# Designing a minibinder for a cubilin CUB domain

The target is a CUB domain from the cubilin homolog of Drosophila melanogaster.

Target sequence: CGGQFYNTEGIFSNPFYPNNVRNNSECQWIVRVPSNNVVFLTFEVFNLGSKTTCHTDYLQILEQDATGEEREMRRFCGEDNPKYYKSRRSQVLVRFHKTVNYDGIGWVIRFAGV

The starting binder, 65 residues long: GAYSNAELRAIAREILENEPDQASAERRLEEIARENPEMSDFERAYVLYLIEEYFEHGGDARFLQ

Predicted starting complex, target first:
Amino acid sequence: CGGQFYNTEGIFSNPFYPNNVRNNSECQWIVRVPSNNVVFLTFEVFNLGSKTTCHTDYLQILEQDATGEEREMRRFCGEDNPKYYKSRRSQVLVRFHKTVNYDGIGWVIRFAGV
Amino acid sequence: GAYSNAELRAIAREILENEPDQASAERRLEEIARENPEMSDFERAYVLYLIEEYFEHGGDARFLQ
């Protein structure tokens, strides 16, 4: 599960949004915008359930440095909408981690190069 | 969206020239969003980002050009 985007803008969500499938899963999306832009993400929907499950049910934002090493930039969980994330480079990786116990509503991300 | 990046920067600049602090700037953005329903949630978040960056940089507006 997951995907790759080579667009100037788009939208994506957790699998089967707004439904919840009770399984353990890890999905990854790669968002690439033109090299003279950076990625701006907004969270149209964000609810990953209780803060008490942030260690298992969370959304990571990662960026690669100049050597290609992945670095976790943010980890989002719980019910508080992060509003936005602005990347340093033209590519971001978004990873969604959840367990069978996950009971959040889900998430919807809209992105654009800026 | 209904607004170009240049228009969004102009909106941020107008807010920041007329509001004394971050809280009042954010309230002004919310008023503008209510008055202009064509402004998307994405565009509003981008103006919010510009406001927050301005105050994080001690009131330096050079990045809004």
């Amino acid at each position: 599960c997951g995907g790759q985007f080579y667009n100037t803008e788009g939208i994506f969500s957790n699998p089967f949004y707004p439904n919840n499938v009770r399984n353990n899963s890890e999905c990854q999306w790669i968002v690439r915008v033109p090299s003279n832009n950076v990625v701006f993400l907004t969270f149209e929907v964000f609810n990953l359930g209780s803060k008490t499950t942030c260690h298992t049910d969370y959304l990571q934002i990662l960026e690669q440095d100049a050597t290609g090493e992945e670095r976790e930039m943010r980890r989002f969980c719980g019910e508080d909408n992060p509003k936005y994330y602005k990347s340093r480079r033209s590519q971001v990786l978004v990873r969604f981690h959840k367990t069978v116990n996950y009971d959040g509503i889900g998430w919807v991300i809209r992105f654009a190069g800026v | 969206g209904a607004y170009s990046n240049a228009e969004l920067r102009a909106i941020a600049r107008e807010i920041l020239e007329n509001e004394p602090d971050q809280a009042s700037a954010e309230r002004r953005l919310e008023e503008i969003a209510r008055e202009n329903p064509e402004m998307s949630d994405f565009e509003r978040a981008y103006v919010l980002y510009l406001i927050e960056e301005y105050f994080e940089h001690g009131g330096d507006a050079r990045f809004l050009q």

The site lies mostly on the target's strands, where Phe40, Tyr84, Ala112 and Val114 offer hydrophobic surface alongside polar Thr42, Glu44, Lys86 and Arg110. A loop adds Lys83.

The starting binder meets it with helix 3, through Phe42, Ala45, Tyr46, Leu48, Tyr49 and Glu52. Each mutant is made from the incumbent, the best design so far, and compared with it. All structures and binding outcomes here are computed, not measured.

## Tyr49 to Asp

Does Tyr49 to Asp undermine what the incumbent does well? Yes, it undermines predicted binding. The binder's tyrosine rests against target Phe40, Tyr84 and Lys86 and hydrogen-bonds to the lysine. With aspartate, the binder cannot be placed reliably, suggesting that a charge complementary to that lysine is no substitute for the ring.

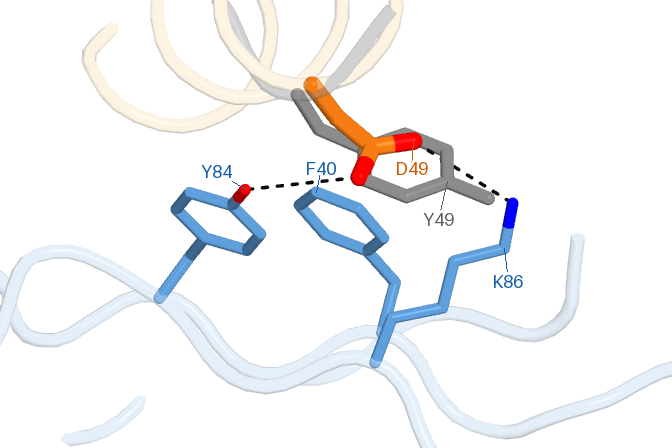
Tyr49 to Asp, with the old side chain gray, the new one orange, and target Phe40, Tyr84 and Lys86 blue. Dashes in these pictures mark polar contacts in a single prediction; a bond that most other predictions lack is treated as absent in the text.

## Glu52 to Asp

How is binding affected by Glu52 to Asp? Hardly at all, as modelled. The shorter acid keeps the hydrogen bond to target Tyr84 but loses its packing there, while binder Leu48 picks up target Lys83. Glutamate stays.

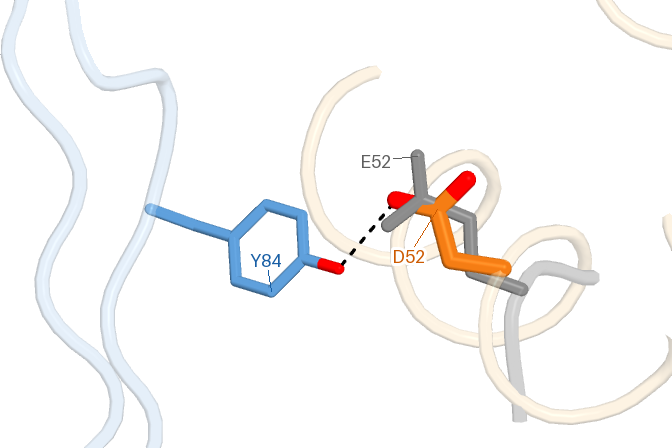
Glu52 to Asp beside target Tyr84.

## Arg44 to Lys

Does Arg44 to Lys improve binding, or is it a liability? Neither; it is predicted to be neutral. Both side chains are positive, and neither makes lasting contact with the target from this spot on helix 3. Binder Leu48 again reaches target Lys83, but the incumbent stands.

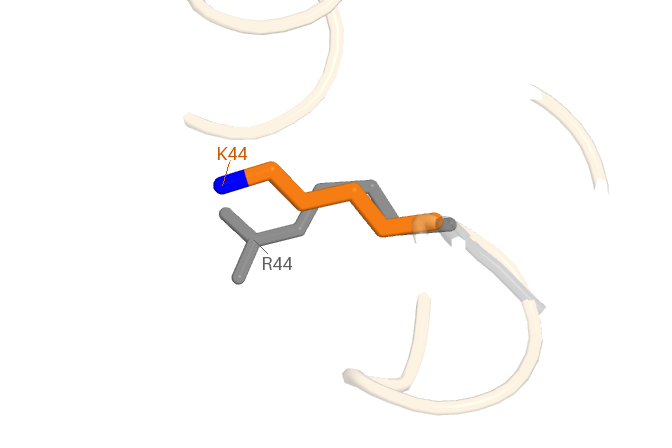
Arg44 to Lys, with no target residue near enough to draw.

## Leu48 to Ser

What is the verdict on Leu48 to Ser? Unfavourable; predicted binding goes down. Leucine leans on the ring of target Tyr84, whereas the mutant has no dependable placement. Small, polar serine probably leaves that ring uncovered.

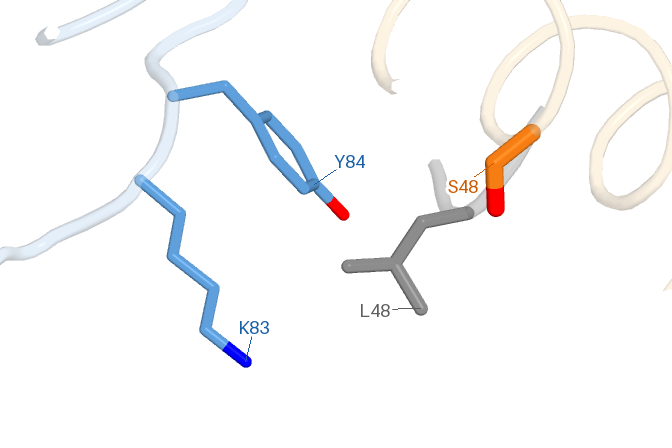
Leu48 to Ser near target Lys83 and Tyr84.

## Phe42 to Tyr

Does Phe42 to Tyr help or harm? It harms computed binding. The binder's phenylalanine nestles among target Phe40, Thr42, Arg110, Phe111 and Ala112. Adding a hydroxyl makes the docking uncertain, perhaps because it finds neither room nor a partner there.

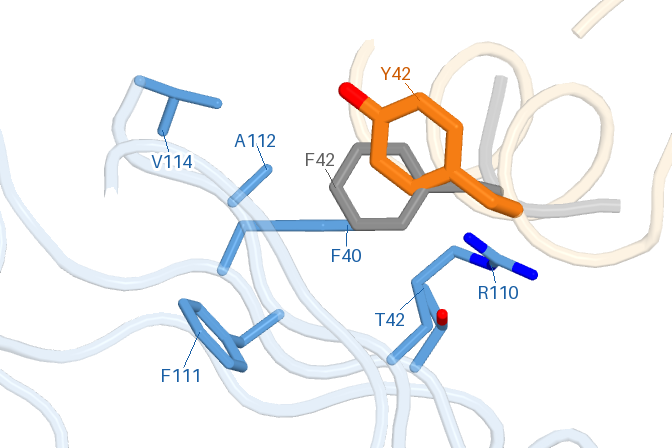
Phe42 to Tyr among target Phe40, Thr42, Arg110, Phe111, Ala112 and Val114.

## Ala45 to Ile, Tyr46 to Lys, Leu48 to Tyr, Tyr49 to Trp

How would a mutant with Ala45 to Ile, Tyr46 to Lys, Leu48 to Tyr and Tyr49 to Trp compare? Its expected affinity is lower. The original helix 3 residues together cover target Phe40, Tyr84, Lys86 and Val114, and the mutant has no clear binding mode. Extra bulk or the new charge could be responsible, but the effects cannot be separated.

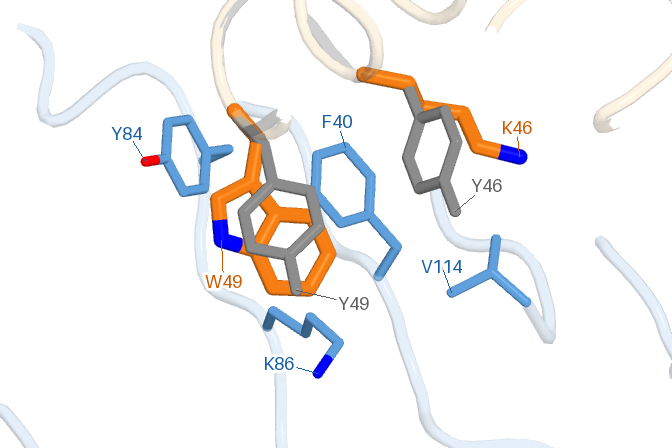
Tyr49 to Trp and Tyr46 to Lys, overlaid on the earlier pose, with target Phe40, Tyr84, Lys86 and Val114.

## Asn5 to Leu

Does Asn5 to Leu undermine the incumbent's strengths? No, it builds on them in the prediction. Asparagine on helix 1 has no stable target contact, whereas leucine reaches target Val114, plausibly extending the hydrophobic interface beyond helix 3. Leu5 is carried forward.

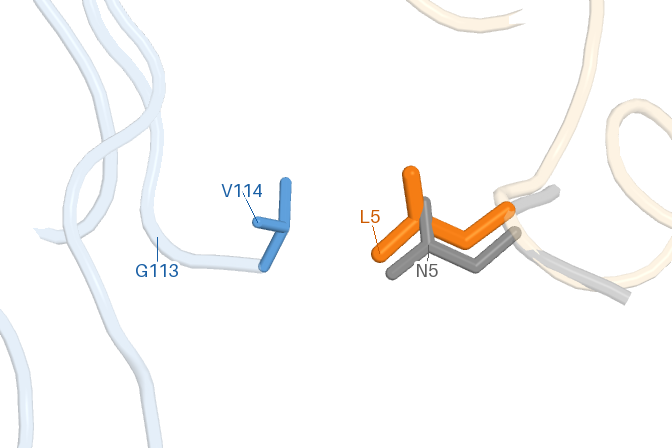
Asn5 to Leu beside target Gly113 and Val114.

## Tyr46 to Ser

How does Tyr46 to Ser affect binding? Very negatively, as modelled. This helix 3 tyrosine lies across target Phe40 and Val114. Serine is probably too small and polar to bridge them, and the binder's position becomes uncertain.

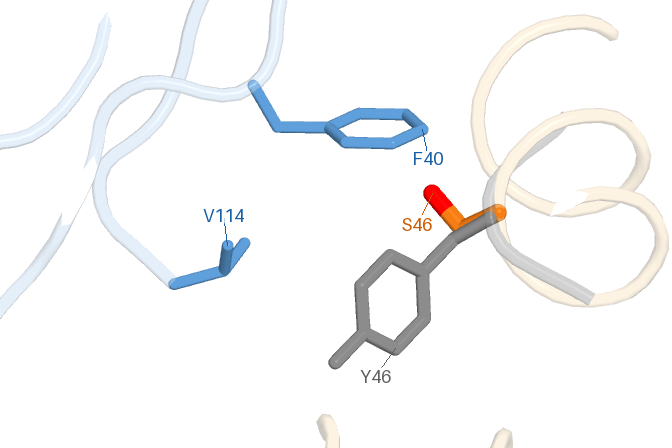
Tyr46 to Ser, overlaid on the earlier pose, with target Phe40 and Val114.

## Leu48 to Asn

Is Leu48 to Asn an improvement or a liability? A predicted liability. Asparagine is close to leucine in size, yet only grazes target Tyr84. Taken with the serine mutant, this suggests the position needs a nonpolar side chain.

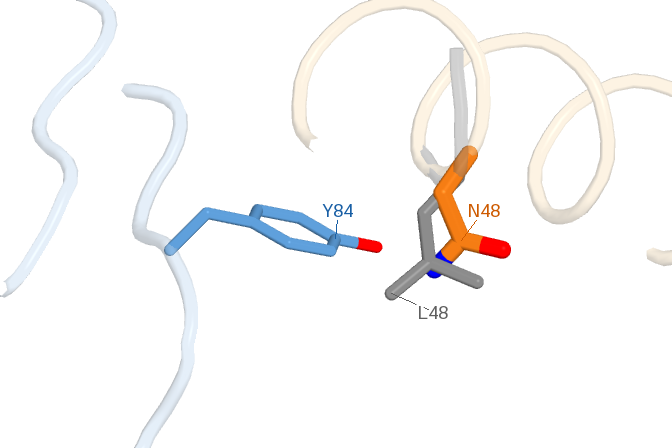
Leu48 to Asn beside target Tyr84.

## Leu5 to Tyr

What verdict does Leu5 to Tyr earn? Neutral; computed binding is flat. Tyrosine meets target Val114 as leucine does, so either seems able to cover it. Binder Ala45 and Leu48 gain target Thr42 and Lys83 respectively, while binder Phe42 loses target Phe111. Leucine stays.

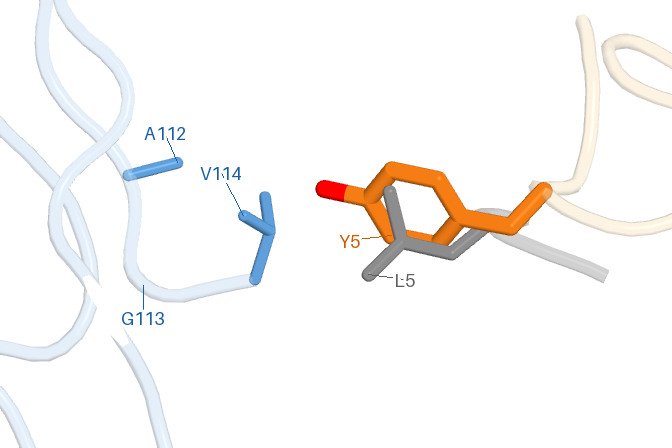
Leu5 to Tyr near target Ala112, Gly113 and Val114.

## Leu5 to Val, Ala45 to Glu, Tyr46 to Val, Tyr49 to Met

Do Leu5 to Val, Ala45 to Glu, Tyr46 to Val and Tyr49 to Met help or harm? They harm predicted binding greatly, leaving no trustworthy complex. The tyrosines over target Phe40 disappear, the side chain reaching target Val114 from helix 1 shortens, and a charge arrives where alanine only brushed the target. Any of these may contribute.

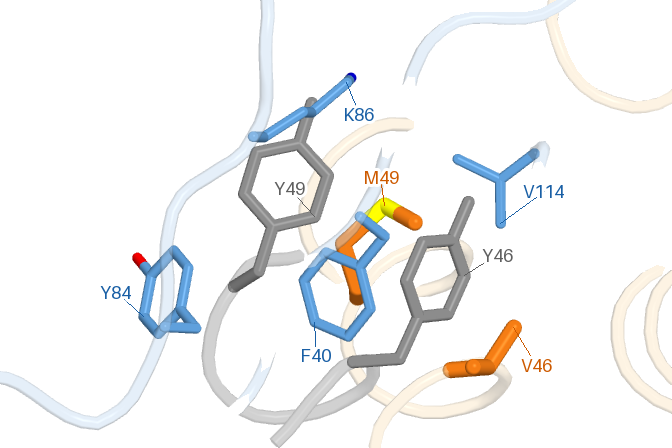
Tyr49 to Met and Tyr46 to Val with target Phe40, Tyr84, Lys86 and Val114.

## Tyr49 to Ala

If only Tyr49 to Ala is introduced, how does affinity compare? It is predicted to be lower, and the docking is unresolved. A methyl group presumably cannot span target Phe40, Tyr84 and Lys86, and it offers the lysine no hydrogen bond.

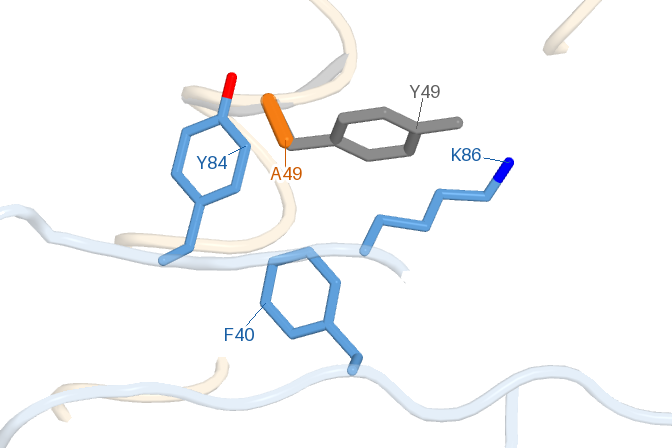
Tyr49 to Ala, overlaid on the earlier pose, with target Phe40, Tyr84 and Lys86.

## Phe42 to Leu, Ala45 to Glu, Tyr46 to Val, Tyr49 to Met

Do Phe42 to Leu, Ala45 to Glu, Tyr46 to Val and Tyr49 to Met undermine the incumbent? Yes, severely, in the prediction. The binder gives up its aromatic rings around target Phe40, gains an acid among them and cannot be docked with confidence. No single replacement can take the blame.

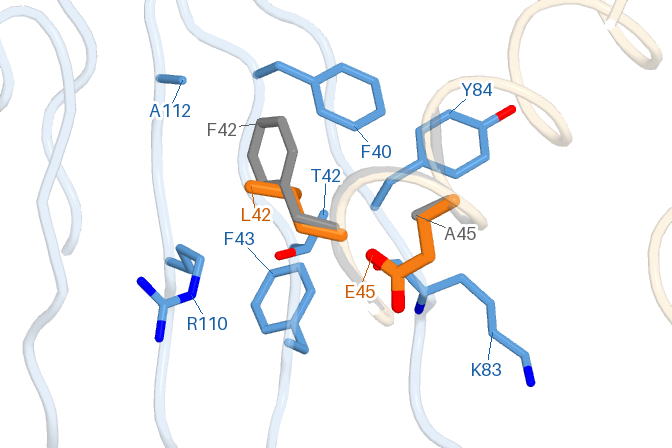
Phe42 to Leu and Ala45 to Glu, overlaid on the earlier pose, with target residues including Phe40, Thr42 and Tyr84.

## Tyr46 to Asp

How does binding respond to Tyr46 to Asp? It is predicted to fall sharply. An acid replaces the ring covering target Phe40 and Val114, and no reliable arrangement emerges. As with serine, lost hydrophobic cover is the likely cause.

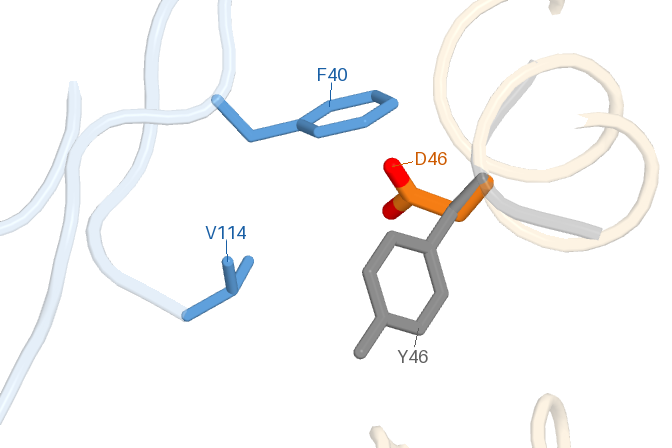
Tyr46 to Asp, overlaid on the earlier pose, with target Phe40 and Val114.

## Asp41 to Tyr

Does Asp41 to Tyr improve binding, or is it a liability? It improves modelled binding. Aspartate on helix 3 has no steady partner, but tyrosine lies along target Thr42, Phe43 and Glu44 and hydrogen-bonds to the Phe43 backbone. Binder Ala45 also settles against target Thr42. Removing an acid near the target's glutamate may help too. Tyr41 joins the incumbent.

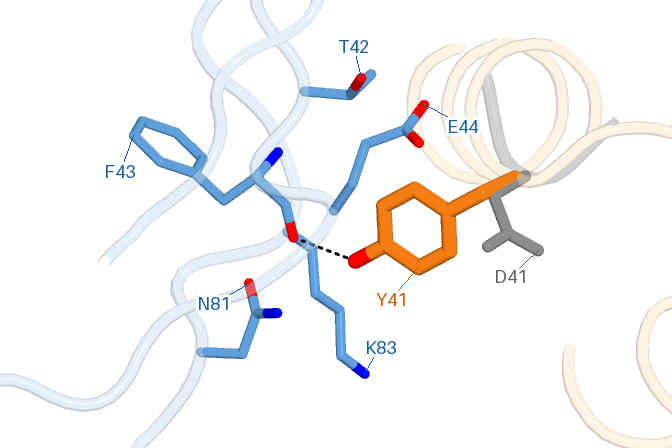
Asp41 to Tyr with target Thr42, Phe43, Glu44, Asn81 and Lys83.

## Leu5 to Asn, Phe42 to Asp, Leu48 to Arg, Tyr49 to Ala

What is the verdict on Leu5 to Asn, Phe42 to Asp, Leu48 to Arg and Tyr49 to Ala? Strongly unfavourable for predicted binding. The binder sits differently: its Asn5 hydrogen-bonds to target Glu44, Lys83 and the Phe43 backbone, and its Asp42 moves to target Pro82. Binder Arg48 has no steady partner, while Ala49 still touches target Phe40 and Tyr84. The new polar bonds apparently cannot repay the lost hydrophobic packing.

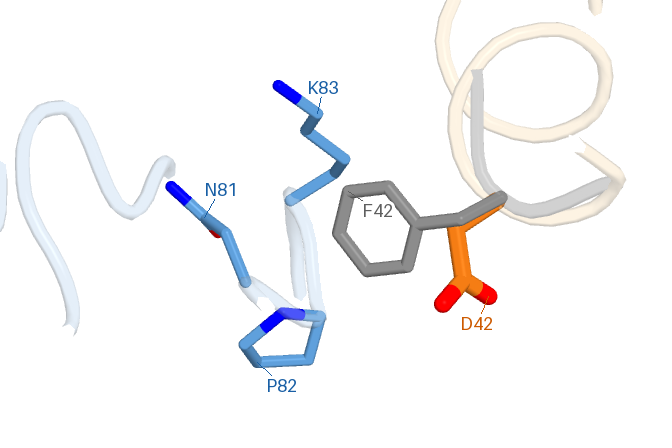
Phe42 to Asp, with the old binder overlaid on the new pose, near target Asn81, Pro82 and Lys83.

## Tyr41 to Ser, Arg44 to Lys, Ala45 to Ser, Glu52 to Asp

Do Tyr41 to Ser, Arg44 to Lys, Ala45 to Ser and Glu52 to Asp help or harm? They help computed binding, and all are kept. Ser41 trades the tyrosine's broad contact for a hydrogen bond to target Glu44, and Ser45 adds one to target Thr42. Asp52 still holds target Tyr84, and Lys44 remains unengaged. Binder Phe42 gains target Val114 while leaving Thr42, Arg110 and Phe111.

The serines are plausible contributors, since the other replacements were neutral alone in the starting design, but neither serine is tested separately.

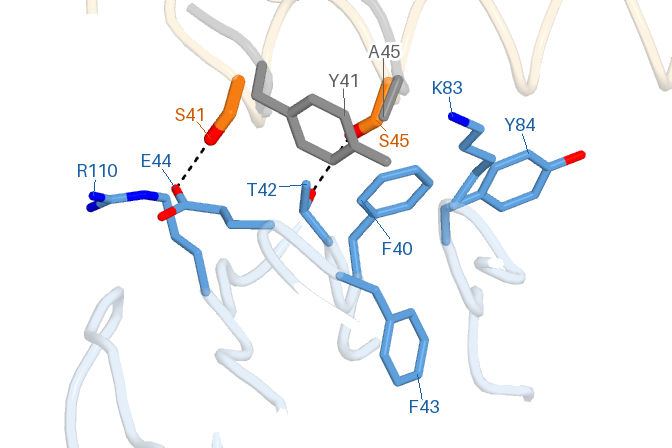
Tyr41 to Ser and Ala45 to Ser with target residues including Thr42, Phe43 and Glu44.

## Phe42 to Ile

How would a binder differing only by Phe42 to Ile compare? Its predicted affinity is lower. Isoleucine keeps target Phe40 and Ala112, loses Val114 and gains Thr42, Arg110 and Phe111, while binder Ser45 gains target Phe40. The contacts alone do not explain the drop; a flat ring may simply fit better than a branched chain.

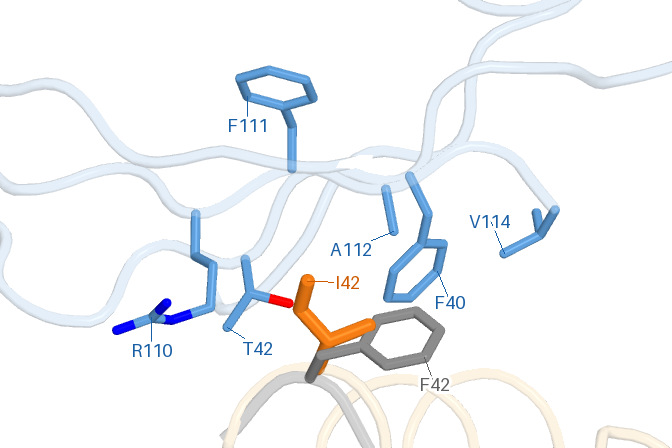
Phe42 to Ile among target Phe40, Thr42, Arg110, Phe111, Ala112 and Val114.

## His57 to Arg

Does His57 to Arg undermine what the incumbent does well? No, it builds on it, raising predicted binding, and is kept. Neither residue at this helix 3 position touches the target consistently, so contacts do not explain the gain.

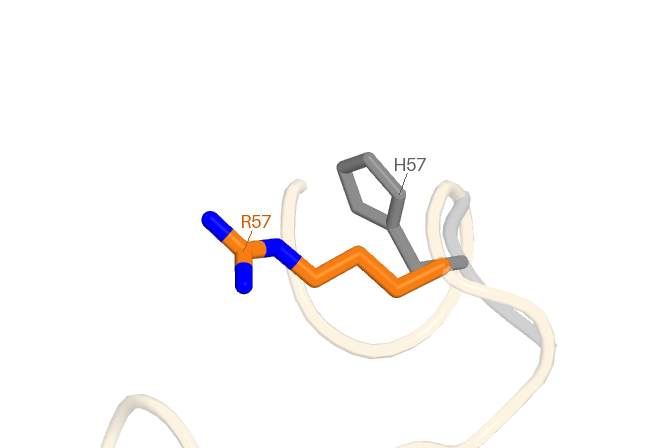
His57 to Arg, with no target residue near enough to draw.

## What does this target want from a binder?

The best design carries Asn5 to Leu, Asp41 to Ser, Arg44 to Lys, Ala45 to Ser, Glu52 to Asp and His57 to Arg. It is predicted to bind far better than the start, with a confidently modelled interface.

Final sequence: GAYSLAELRAIAREILENEPDQASAERRLEEIARENPEMSSFEKSYVLYLIDEYFERGGDARFLQ

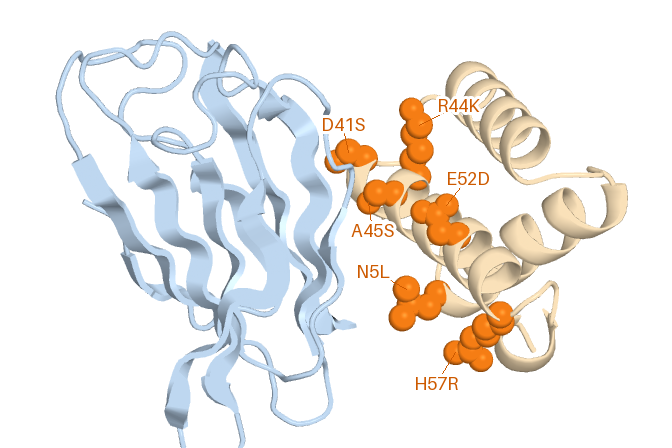
The final complex, with the target pale blue, the binder pale orange and side chains that differ from the start as orange spheres.

The predictions favour an aromatic core on helix 3, gathered around target Phe40. Binder Phe42 also covers target Ala112 and Val114, binder Tyr46 shares Val114, and binder Tyr49 reaches target Tyr84 and hydrogen-bonds to Lys86. Flanking these, they favour nonpolar Leu48 against target Lys83 and Tyr84, and leucine or tyrosine at binder position 5 against target Val114.

At the polar rim, the favoured combination has binder Ser41 and Ser45 bonding to target Glu44 and Thr42, with either acid at position 52 able to bond to target Tyr84. Binder Arg57 is favoured for reasons that remain unclear.

The predictions argue against small or charged side chains at binder positions 46 and 49, polar ones at 48, and even tyrosine or isoleucine at 42. Every mutant that replaces several core residues at once is predicted to bind less well.